An antibody Fv against a bacterial STAS domain-containing protein

The surface that this antibody covers on its target, a bacterial STAS domain-containing protein, is part helix and part loop. The helices present a hydrophobic patch of tryptophan and valine, bordered by charged and polar side chains. The neighbouring loops contribute lysine, histidine, proline and glutamate.

Target sequence: MLKITTLIHTESTTFRLEGRLAGPWVQELERCWVSTVDMRKKHPFSVDLSAVTYVDSEGKDLLKKIHQQGATLVASGCLTSSIVKEITQSVRSGERMKGLDGC

Starting antibody: VH: QVQLVQSGAEVKKPGSSVKVSCKASGYDIWFNFIHWVRQAPGQGLEWMGEIFVVLNKADYNQRFKGRVTITADESTSTAYMELSSLRSEDTAVYYCARSLNLKIRALAIWGQGTLVTVSS VL: DIVMTQTPLSLSVTPGQPASISCRSSQSLLFSNGRSLLHWYLQKPGQSPQLLIYEVSNRFSGVPDRFSGSGSGTDFTLKISRVEAEDVGVYYCMQDLQDPYTFGQGTKLEIK

Folding the sequences together gives this model.
């Protein structure tokens, strides 16, 4: 079970994820993201993984795509920080990464 | 190796239409924008429009709205630009280009260009 | 439409010397969150344009560090610290703050 909360601010958008990013919930996150990109144009977006307990391989692939498209991945625990490090190591130059070291 | 490969040069008569293809290879264009930019001989660059590929949703430069149609076929990773009611001033090289990403719409990857010559 | 005005339109430079190209927009290119949506391209003779710098000062992958960008609001500058023969071509600024996206008229750089 994954809960996706979309937090829209004047100059940014955040997807807060809670639970397991796996199975059919990966497609659900993808649909939410595509719709938000269309609505929010060039505003920065981030994915808050702090309450995520598990991510399957398809979920990691989607998070990689989202990050490659300019999203910031936010993590606060060792599990999610490890996932973010794995994803951001494969990102090409020109992308931004924040606050991941030290776990 | 990320590439945009365009269809070949065309010679057209005034009043006809042209459809230029832009095939992406070496990457997935699903979550990106493809733009069309033209350059008349010896002139600068002119943005014609863009398409958000996943939604097949195009936005056009008003100067071309009504004559230009931008589409994409996700299954073949190919974008298309069709320009109708051609005039001699439409003689130009037509480029497709992909944004760097969805946040940064700078044109990071360019096709090789397609010369369209309109002459009677 | 946002009008982009480049100066000079033509520039002749001795190899090894610096070059500077100005781009002025008819309105501020500042987007939300402090980003300015101004990009620089080089079109070498007979080639497609290539991205040099995005969002004022960020060098695109593979672009030599002799290229730098600066500016804010309506005034932007591209600098080449030491011009090389491979730098010849036409330089364009572009904005994507507002549809239609627009380019400057170009600055042709030649070697003396």
């Amino acid at each position: 079970m994954l809960k996706i909360t979309t937090l829209i601010h004047t100059e940014s958008t955040t997807f807060r994820l809670e639970g397991r990013l796996a199975g059919p919930w990966v497609q659900e996150l993808e649909r939410c993201w595509v719709s938000t990109v269309d609505m929010r144009k060039k505003h920065p977006f981030s994915v808050d993984l702090s309450a995520v307990t598990y991510v399957d391989s398809e979920g990691k692939d989607l998070l990689k795509k989202i990050h490659q498209q300019g999203a910031t991945l936010v993590a606060s625990g060792c599990l999610t920080s490890s996932i973010v490090k794995e994803i951001t190591q494969s990102v090409r130059s020109g992308e931004r990464m924040k606050g991941l070291d030290g776990c | 190796q990320v590439q945009l490969v365009q269809s070949g040069a065309e010679v057209k008569k005034p009043g006809s239409s042209v459809k230029v293809s832009c095939k992406a290879s070496g990457y997935d264009i699903w979550f990106n924008f493809i733009h069309w930019v033209r350059q008349a001989p010896g002139q600068g660059l002119e943005w014609m429009g863009e398409i958000f590929v996943v939604l097949n949703k195009a936005d056009y430069n008003q100067r071309f709205k009504g004559r230009v149609t931008i589409t994409a076929d996700e299954s073949t990773s190919t974008a298309y630009m069709e320009l109708s009611s051609l005039r001699s001033e439409d003689t130009a090289v037509y480029y497709c280009a992909r944004s760097l990403n969805l946040k940064i719409r700078a044109l990071a990857i360019w096709g090789q260009g397609t010369l369209v010559t309109v002459s009677s | 439409d946002i009008v982009m005005t480049q100066t000079p339109l033509s520039l002749s430079v001795t190899p090894g010397q610096p070059a500077s190209i100005s781009c002025r927009s008819s309105q501020s290119l500042l987007f939300s969150n402090g980003r300015s949506l101004l990009h620089w391209y080089l079109q070498k003779p007979g080639q497609s344009p290539q991205l040099l710098i995005y969002e004022v000062s960020n060098r695109f992958s593979g672009v030599p560090d002799r290229f730098s960008g600066s500016g804010s609001g309506t005034d932007f500058t591209l600098k080449i610290s030491r011009v090389e023969a491979e730098d010849v071509g036409v330089y364009y600024c572009m904005q994507d703050l507002q549809d239609p996206y627009t380019f400057g008229q170009g600055t042709k750089l030649e070697i003396k």

Every structure and every effect on binding described here is predicted by computation, not measured. Antibody residues are marked heavy or light and numbered sequentially along each chain, without a standard antibody scheme. Residues with no chain label belong to the target. Each round makes one mutation in the current lead, the best design so far, and is judged against it.

Round 1. Lysine in place of heavy Trp30 is predicted to be strongly beneficial. The tryptophan, in CDR-H1, only grazes Glu30 on a target helix, whereas the lysine forms a salt bridge with it. A flexible, positive side chain seems to suit this acidic neighbour much better than a bulky ring, even though the backbone of heavy Phe31 loses its hydrogen bond to Gln69. The variant becomes the current lead.

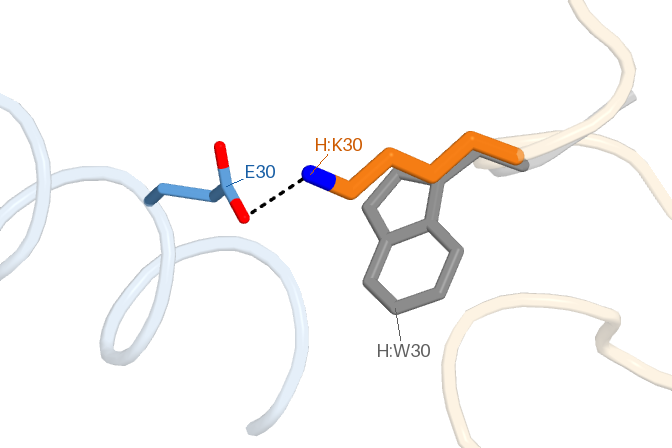
Lysine (orange) in place of heavy Trp30 (gray), with target Glu30 in blue. Dashes in these pictures mark polar contacts in a single prediction; the text follows the consensus of the predictions, so the two can differ.

Round 2. Asparagine in place of heavy Leu55 is predicted to be strongly deleterious. The leucine, in CDR-H2, rests against Val34 and Asp38, which the asparagine scarcely reaches. Exchanging a hydrocarbon branch for a polar amide probably sacrifices hydrophobic contact with the valine. The backbone of heavy Phe31 regains its hydrogen bond to Gln69, but the mutation is set aside.

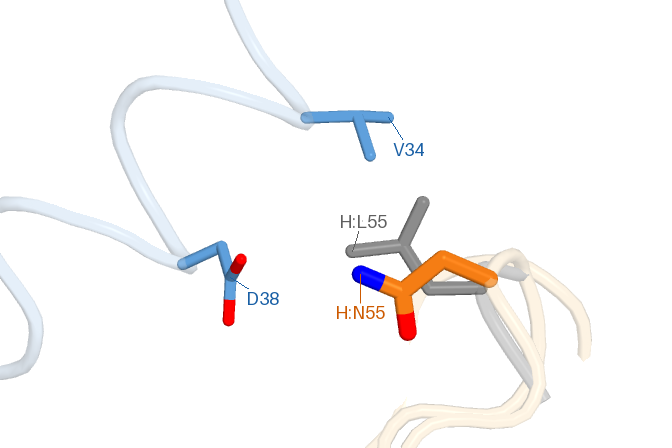
Asparagine in place of heavy Leu55, with target Val34 and Asp38.

Round 3. With tryptophan in place of light Leu97, the predicted effect is deleterious, and the current lead stands. Either side chain at this CDR-L3 position merely brushes Lys42. Elsewhere, heavy Asp59 gains a salt bridge to Lys41 and heavy Phe31 a backbone hydrogen bond to Gln69, while heavy Leu102 loses its main-chain hydrogen bond with Gln69 and heavy Arg105 releases the backbone of Lys41. The larger ring may shift the fit, but these mixed changes give no clear explanation.

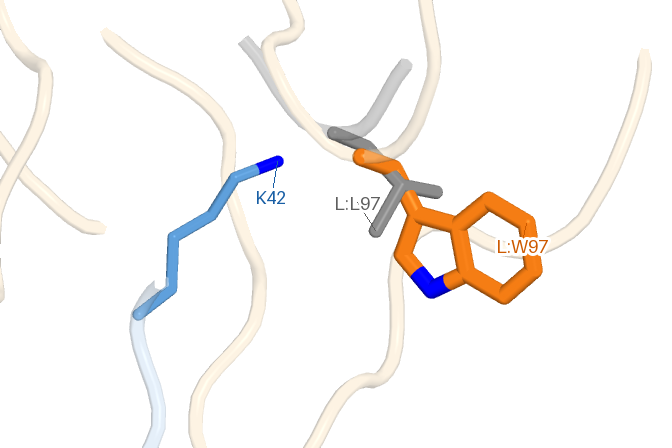
Tryptophan in place of light Leu97, with target Lys42.

Round 4. Histidine in place of heavy Asn101 is predicted to be highly deleterious. The asparagine, in CDR-H3, lies against Gln69. With histidine the complex cannot be modelled reliably, so there are no new contacts to compare. The ring may fit poorly where the smaller amide sits, though this is conjecture. Asparagine is retained.

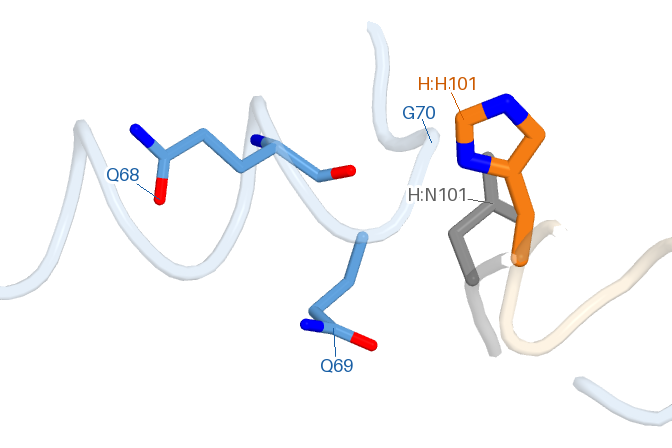
Histidine in place of heavy Asn101, with target Gln68, Gln69 and Gly70.

Round 5. Valine in place of heavy Phe31 has a large deleterious effect on predicted binding. The phenyl ring, in CDR-H1, spans Glu30, Trp33, Val34 and Lys65. Valine keeps Trp33 and Val34 and gains a backbone hydrogen bond to Gln69, but gives up Glu30 and Lys65. Hydrophobic character alone appears insufficient without the reach of a ring, and phenylalanine stays.

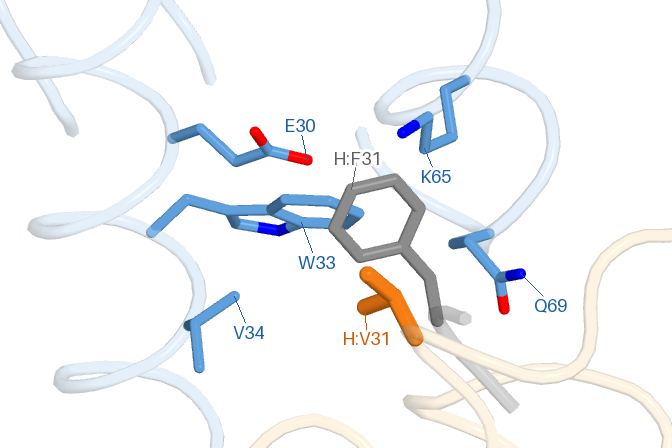
Valine in place of heavy Phe31, with target Glu30, Trp33, Val34, Lys65 and Gln69.

Round 6. Phenylalanine in place of heavy Leu55 is predicted to be severely deleterious and is not kept. Leucine sits against Val34 and Asp38, whereas this variant has no dependable placement on the target. Taken with round 2, the result suggests that size and shape matter here as well as polarity: asparagine may be too polar, and phenylalanine too bulky.

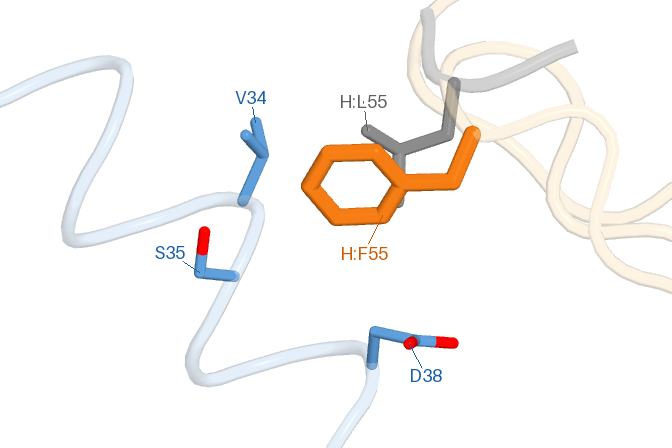
Phenylalanine in place of heavy Leu55, with target Val34, Ser35 and Asp38.

Round 7. Valine in place of light Tyr101 is predicted to be neutral. In the current lead this CDR-L3 tyrosine makes only glancing contact with Lys42, and valine has no persistent partner on the target. Meanwhile Lys41 loses its backbone hydrogen bond from heavy Arg105, but gains contact with heavy Phe33 and salt bridges to heavy Glu50 and heavy Asp59. The gains and losses may cancel, and the current lead is unchanged.

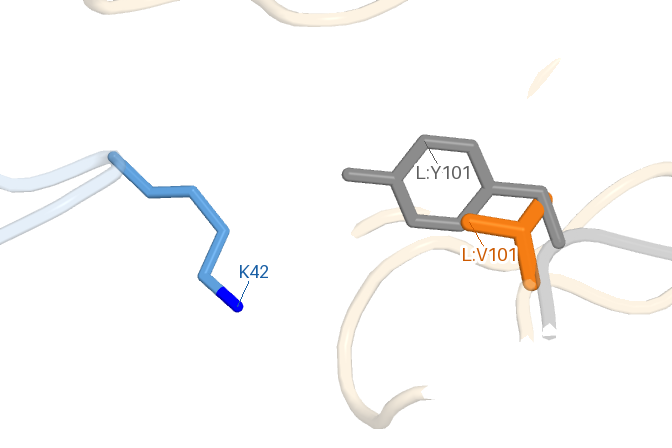
Valine in place of light Tyr101, with target Lys42.

Round 8. For serine in place of heavy Asn101, the prediction is strongly deleterious. Serine still touches Gln69, but the main-chain hydrogen bond between heavy Leu102 and Gln69 disappears. So do the bond from heavy Arg105 to the Lys41 backbone and the contact of light Ser32 with Glu11. Since both a smaller and a larger polar residue fare badly, asparagine may help hold CDR-H3 in shape. It remains in place.

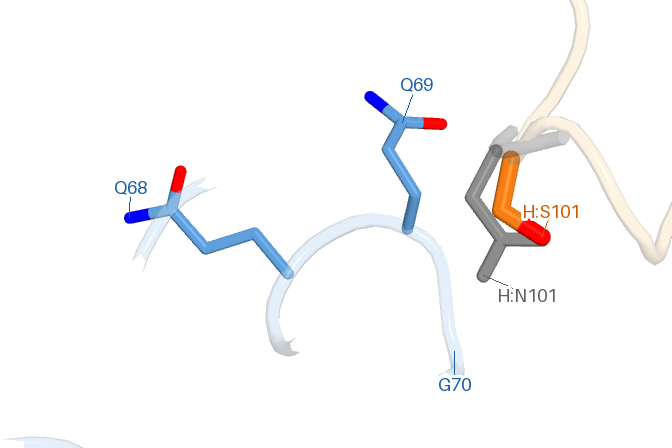
Serine in place of heavy Asn101, with target Gln68, Gln69 and Gly70.

Round 9. Isoleucine in place of heavy Phe31 is predicted to be highly deleterious. It preserves the contacts with Glu30 and Trp33 but loses Val34 and Lys65. Its backbone gains a hydrogen bond to Gln69, while heavy Leu102 loses its main-chain bond with that residue. As with valine, a branched aliphatic side chain seems unable to cover the patch as a flat ring does, and the mutation is dropped.

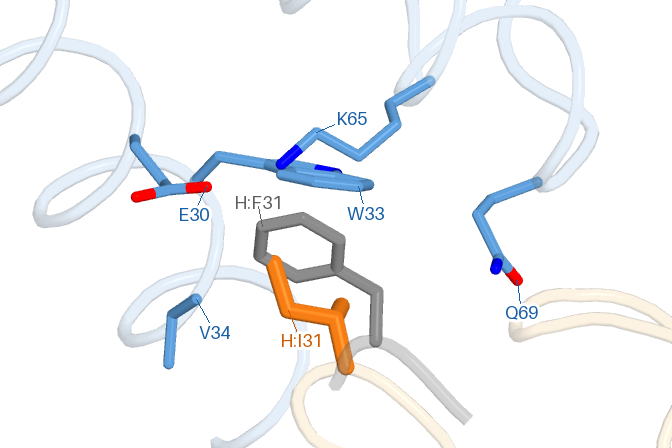
Isoleucine in place of heavy Phe31, with target Glu30, Trp33, Val34, Lys65 and Gln69.

Round 10. Phenylalanine in place of light Ser32 is predicted to be deleterious by a wide margin. The serine, in CDR-L1, lies against Glu11 in a target loop. The variant yields no trustworthy bound arrangement, so its contacts are unknown. A plausible reading is that a large ring has no room so close to the loop. Serine is kept.

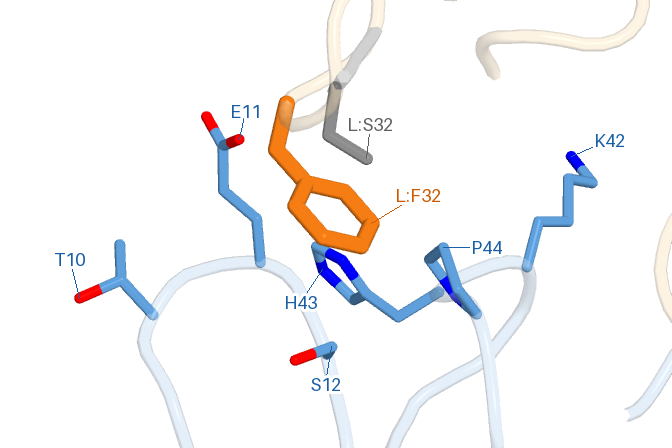
Phenylalanine in place of light Ser32, superimposed on the earlier design's pose, with target Thr10, Glu11, Ser12, Lys42, His43 and Pro44.

Round 11. Aspartate in place of light Asn33 is predicted to be beneficial. In the current lead this CDR-L1 asparagine contacts Glu11, and aspartate lies against both Glu11 and Pro44. Light Ser32 trades its Glu11 contact for a hydrogen bond to His43, and heavy Phe31 now also meets Gln69. Charge pairing with Glu11 cannot be the reason, since both side chains are acidic, so the gain may come from better seating of the loop. This variant becomes the current lead.

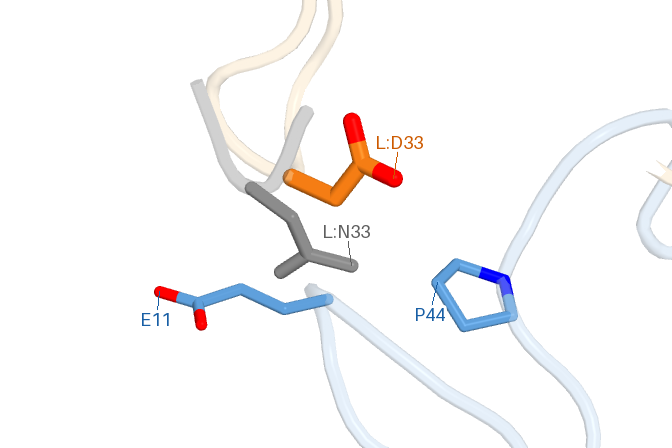
Aspartate in place of light Asn33, with target Glu11 and Pro44.

Round 12. With tyrosine in place of heavy Phe31, the predicted effect is neutral. Both rings cover Glu30, Trp33, Val34, Lys65 and Gln69, and tyrosine adds a hydrogen bond to Glu30. That bond may only repay the cost of stripping water from the polar groups. The result supports the aromatic ring as the important feature, and the current lead keeps phenylalanine.

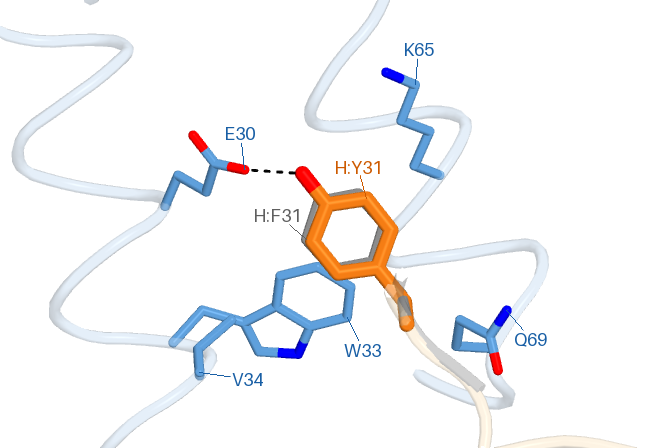
Tyrosine in place of heavy Phe31, with target Glu30, Trp33, Val34, Lys65 and Gln69.

Round 13. Glycine in place of heavy Arg105 is predicted to be beneficial. The arginine, in CDR-H3, donates a hydrogen bond to the backbone of Lys41 and leans on Lys42, whereas glycine makes no lasting contact. However, Lys41 now meets heavy Phe33 and forms a salt bridge with heavy Glu50, and heavy Phe52 gains contact with Asp38. Removing a bulky positive group from beside these lysines plausibly eases repulsion and crowding. Similar Lys41 contacts accompany a neutral result in round 7, so they may not be the whole explanation. The mutation joins the current lead.

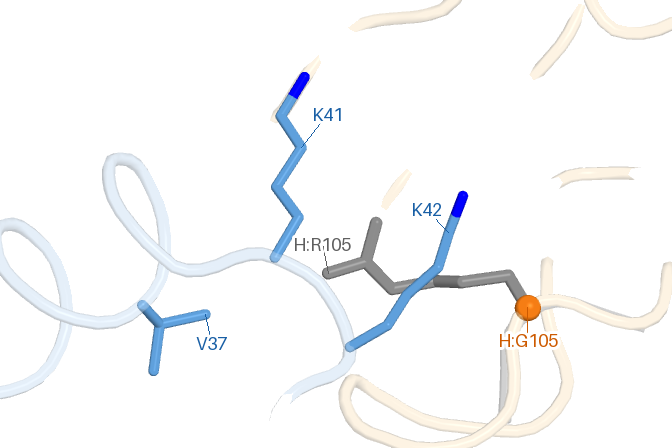
Glycine in place of heavy Arg105, with target Val37, Lys41 and Lys42.

Round 14. Tyrosine in place of heavy Phe31, now alongside heavy Gly105, is again predicted to be neutral. It reproduces the ring contacts with Glu30, Trp33, Val34, Lys65 and Gln69 and adds the hydrogen bond to Glu30. The change in CDR-H3 does not appear to alter what this site prefers, and phenylalanine is carried forward.

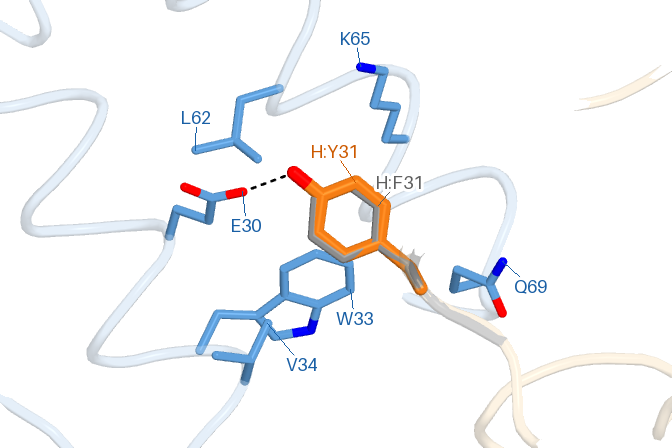
Tyrosine in place of heavy Phe31, with target Glu30, Trp33, Val34, Leu62, Lys65 and Gln69.

Round 15. Glutamine in place of heavy Asp59 is neutral for predicted binding. The aspartate, in CDR-H2, forms a salt bridge with Lys41, which glutamine hardly touches. The bridge may be dispensable because heavy Glu50 also pairs with that lysine. The current lead stands.

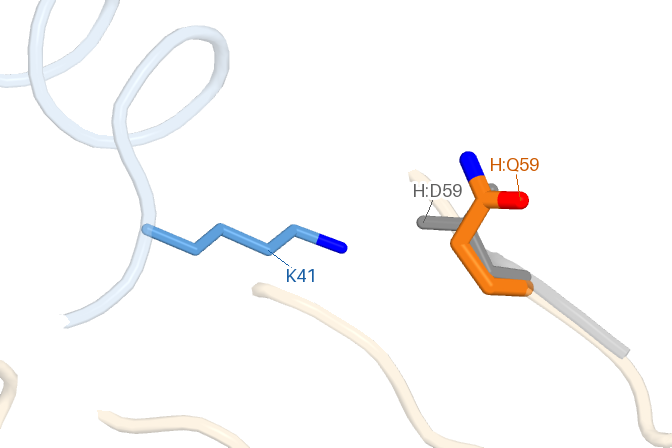
Glutamine in place of heavy Asp59, with target Lys41.

The best design overall is the one from round 13. It carries lysine in place of heavy Trp30, aspartate in place of light Asn33 and glycine in place of heavy Arg105. Its predicted binding is far better than that of the starting antibody, and its interface is modelled with confidence.

Final antibody: VH: QVQLVQSGAEVKKPGSSVKVSCKASGYDIKFNFIHWVRQAPGQGLEWMGEIFVVLNKADYNQRFKGRVTITADESTSTAYMELSSLRSEDTAVYYCARSLNLKIGALAIWGQGTLVTVSS VL: DIVMTQTPLSLSVTPGQPASISCRSSQSLLFSDGRSLLHWYLQKPGQSPQLLIYEVSNRFSGVPDRFSGSGSGTDFTLKISRVEAEDVGVYYCMQDLQDPYTFGQGTKLEIK

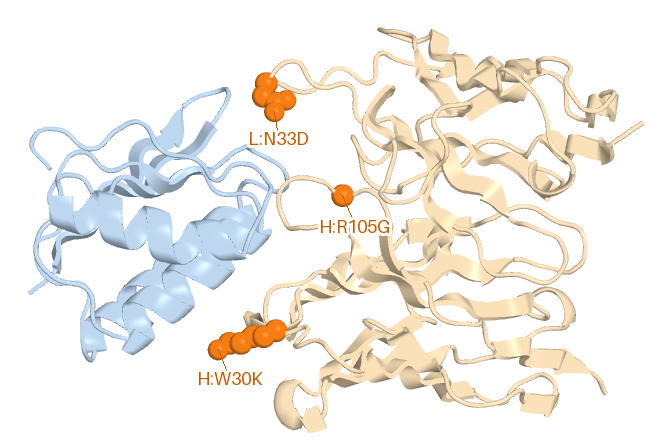
The whole final complex, with the target in pale blue, the antibody in pale orange and the side chains that differ from the start as orange spheres.

On the helical part of this target, the predictions favor closely fitted hydrophobic side chains with positive charges at the rim. Heavy position 31 calls for an aromatic ring, phenylalanine or tyrosine, over Trp33 and Val34, and heavy position 55 does best with leucine. Heavy Phe52, heavy Val54 and heavy Leu102 complete the modelled hydrophobic cover, although they are not varied here. Asparagine is preferred at heavy position 101, beside Gln69. Lysine at heavy position 30 pairs with Glu30 and brings the largest predicted gain, while the untested heavy Lys57 pairs similarly with Asp38.

Along the target's loops, the predictions favor compact side chains: serine at light position 32, aspartate at light position 33 and glycine over arginine at heavy position 105. In the final model Lys41 is met by heavy Glu50 and the replaceable heavy Asp59, and Lys42 by light Asp96. Light Tyr101 also hydrogen-bonds to Lys42, though valine is tolerated there in an earlier lead. The predictions argue against branched aliphatic residues at heavy position 31, a polar amide or a phenyl ring at heavy position 55, histidine or serine at heavy position 101, and bulky aromatics at heavy position 30 or light positions 32 and 97.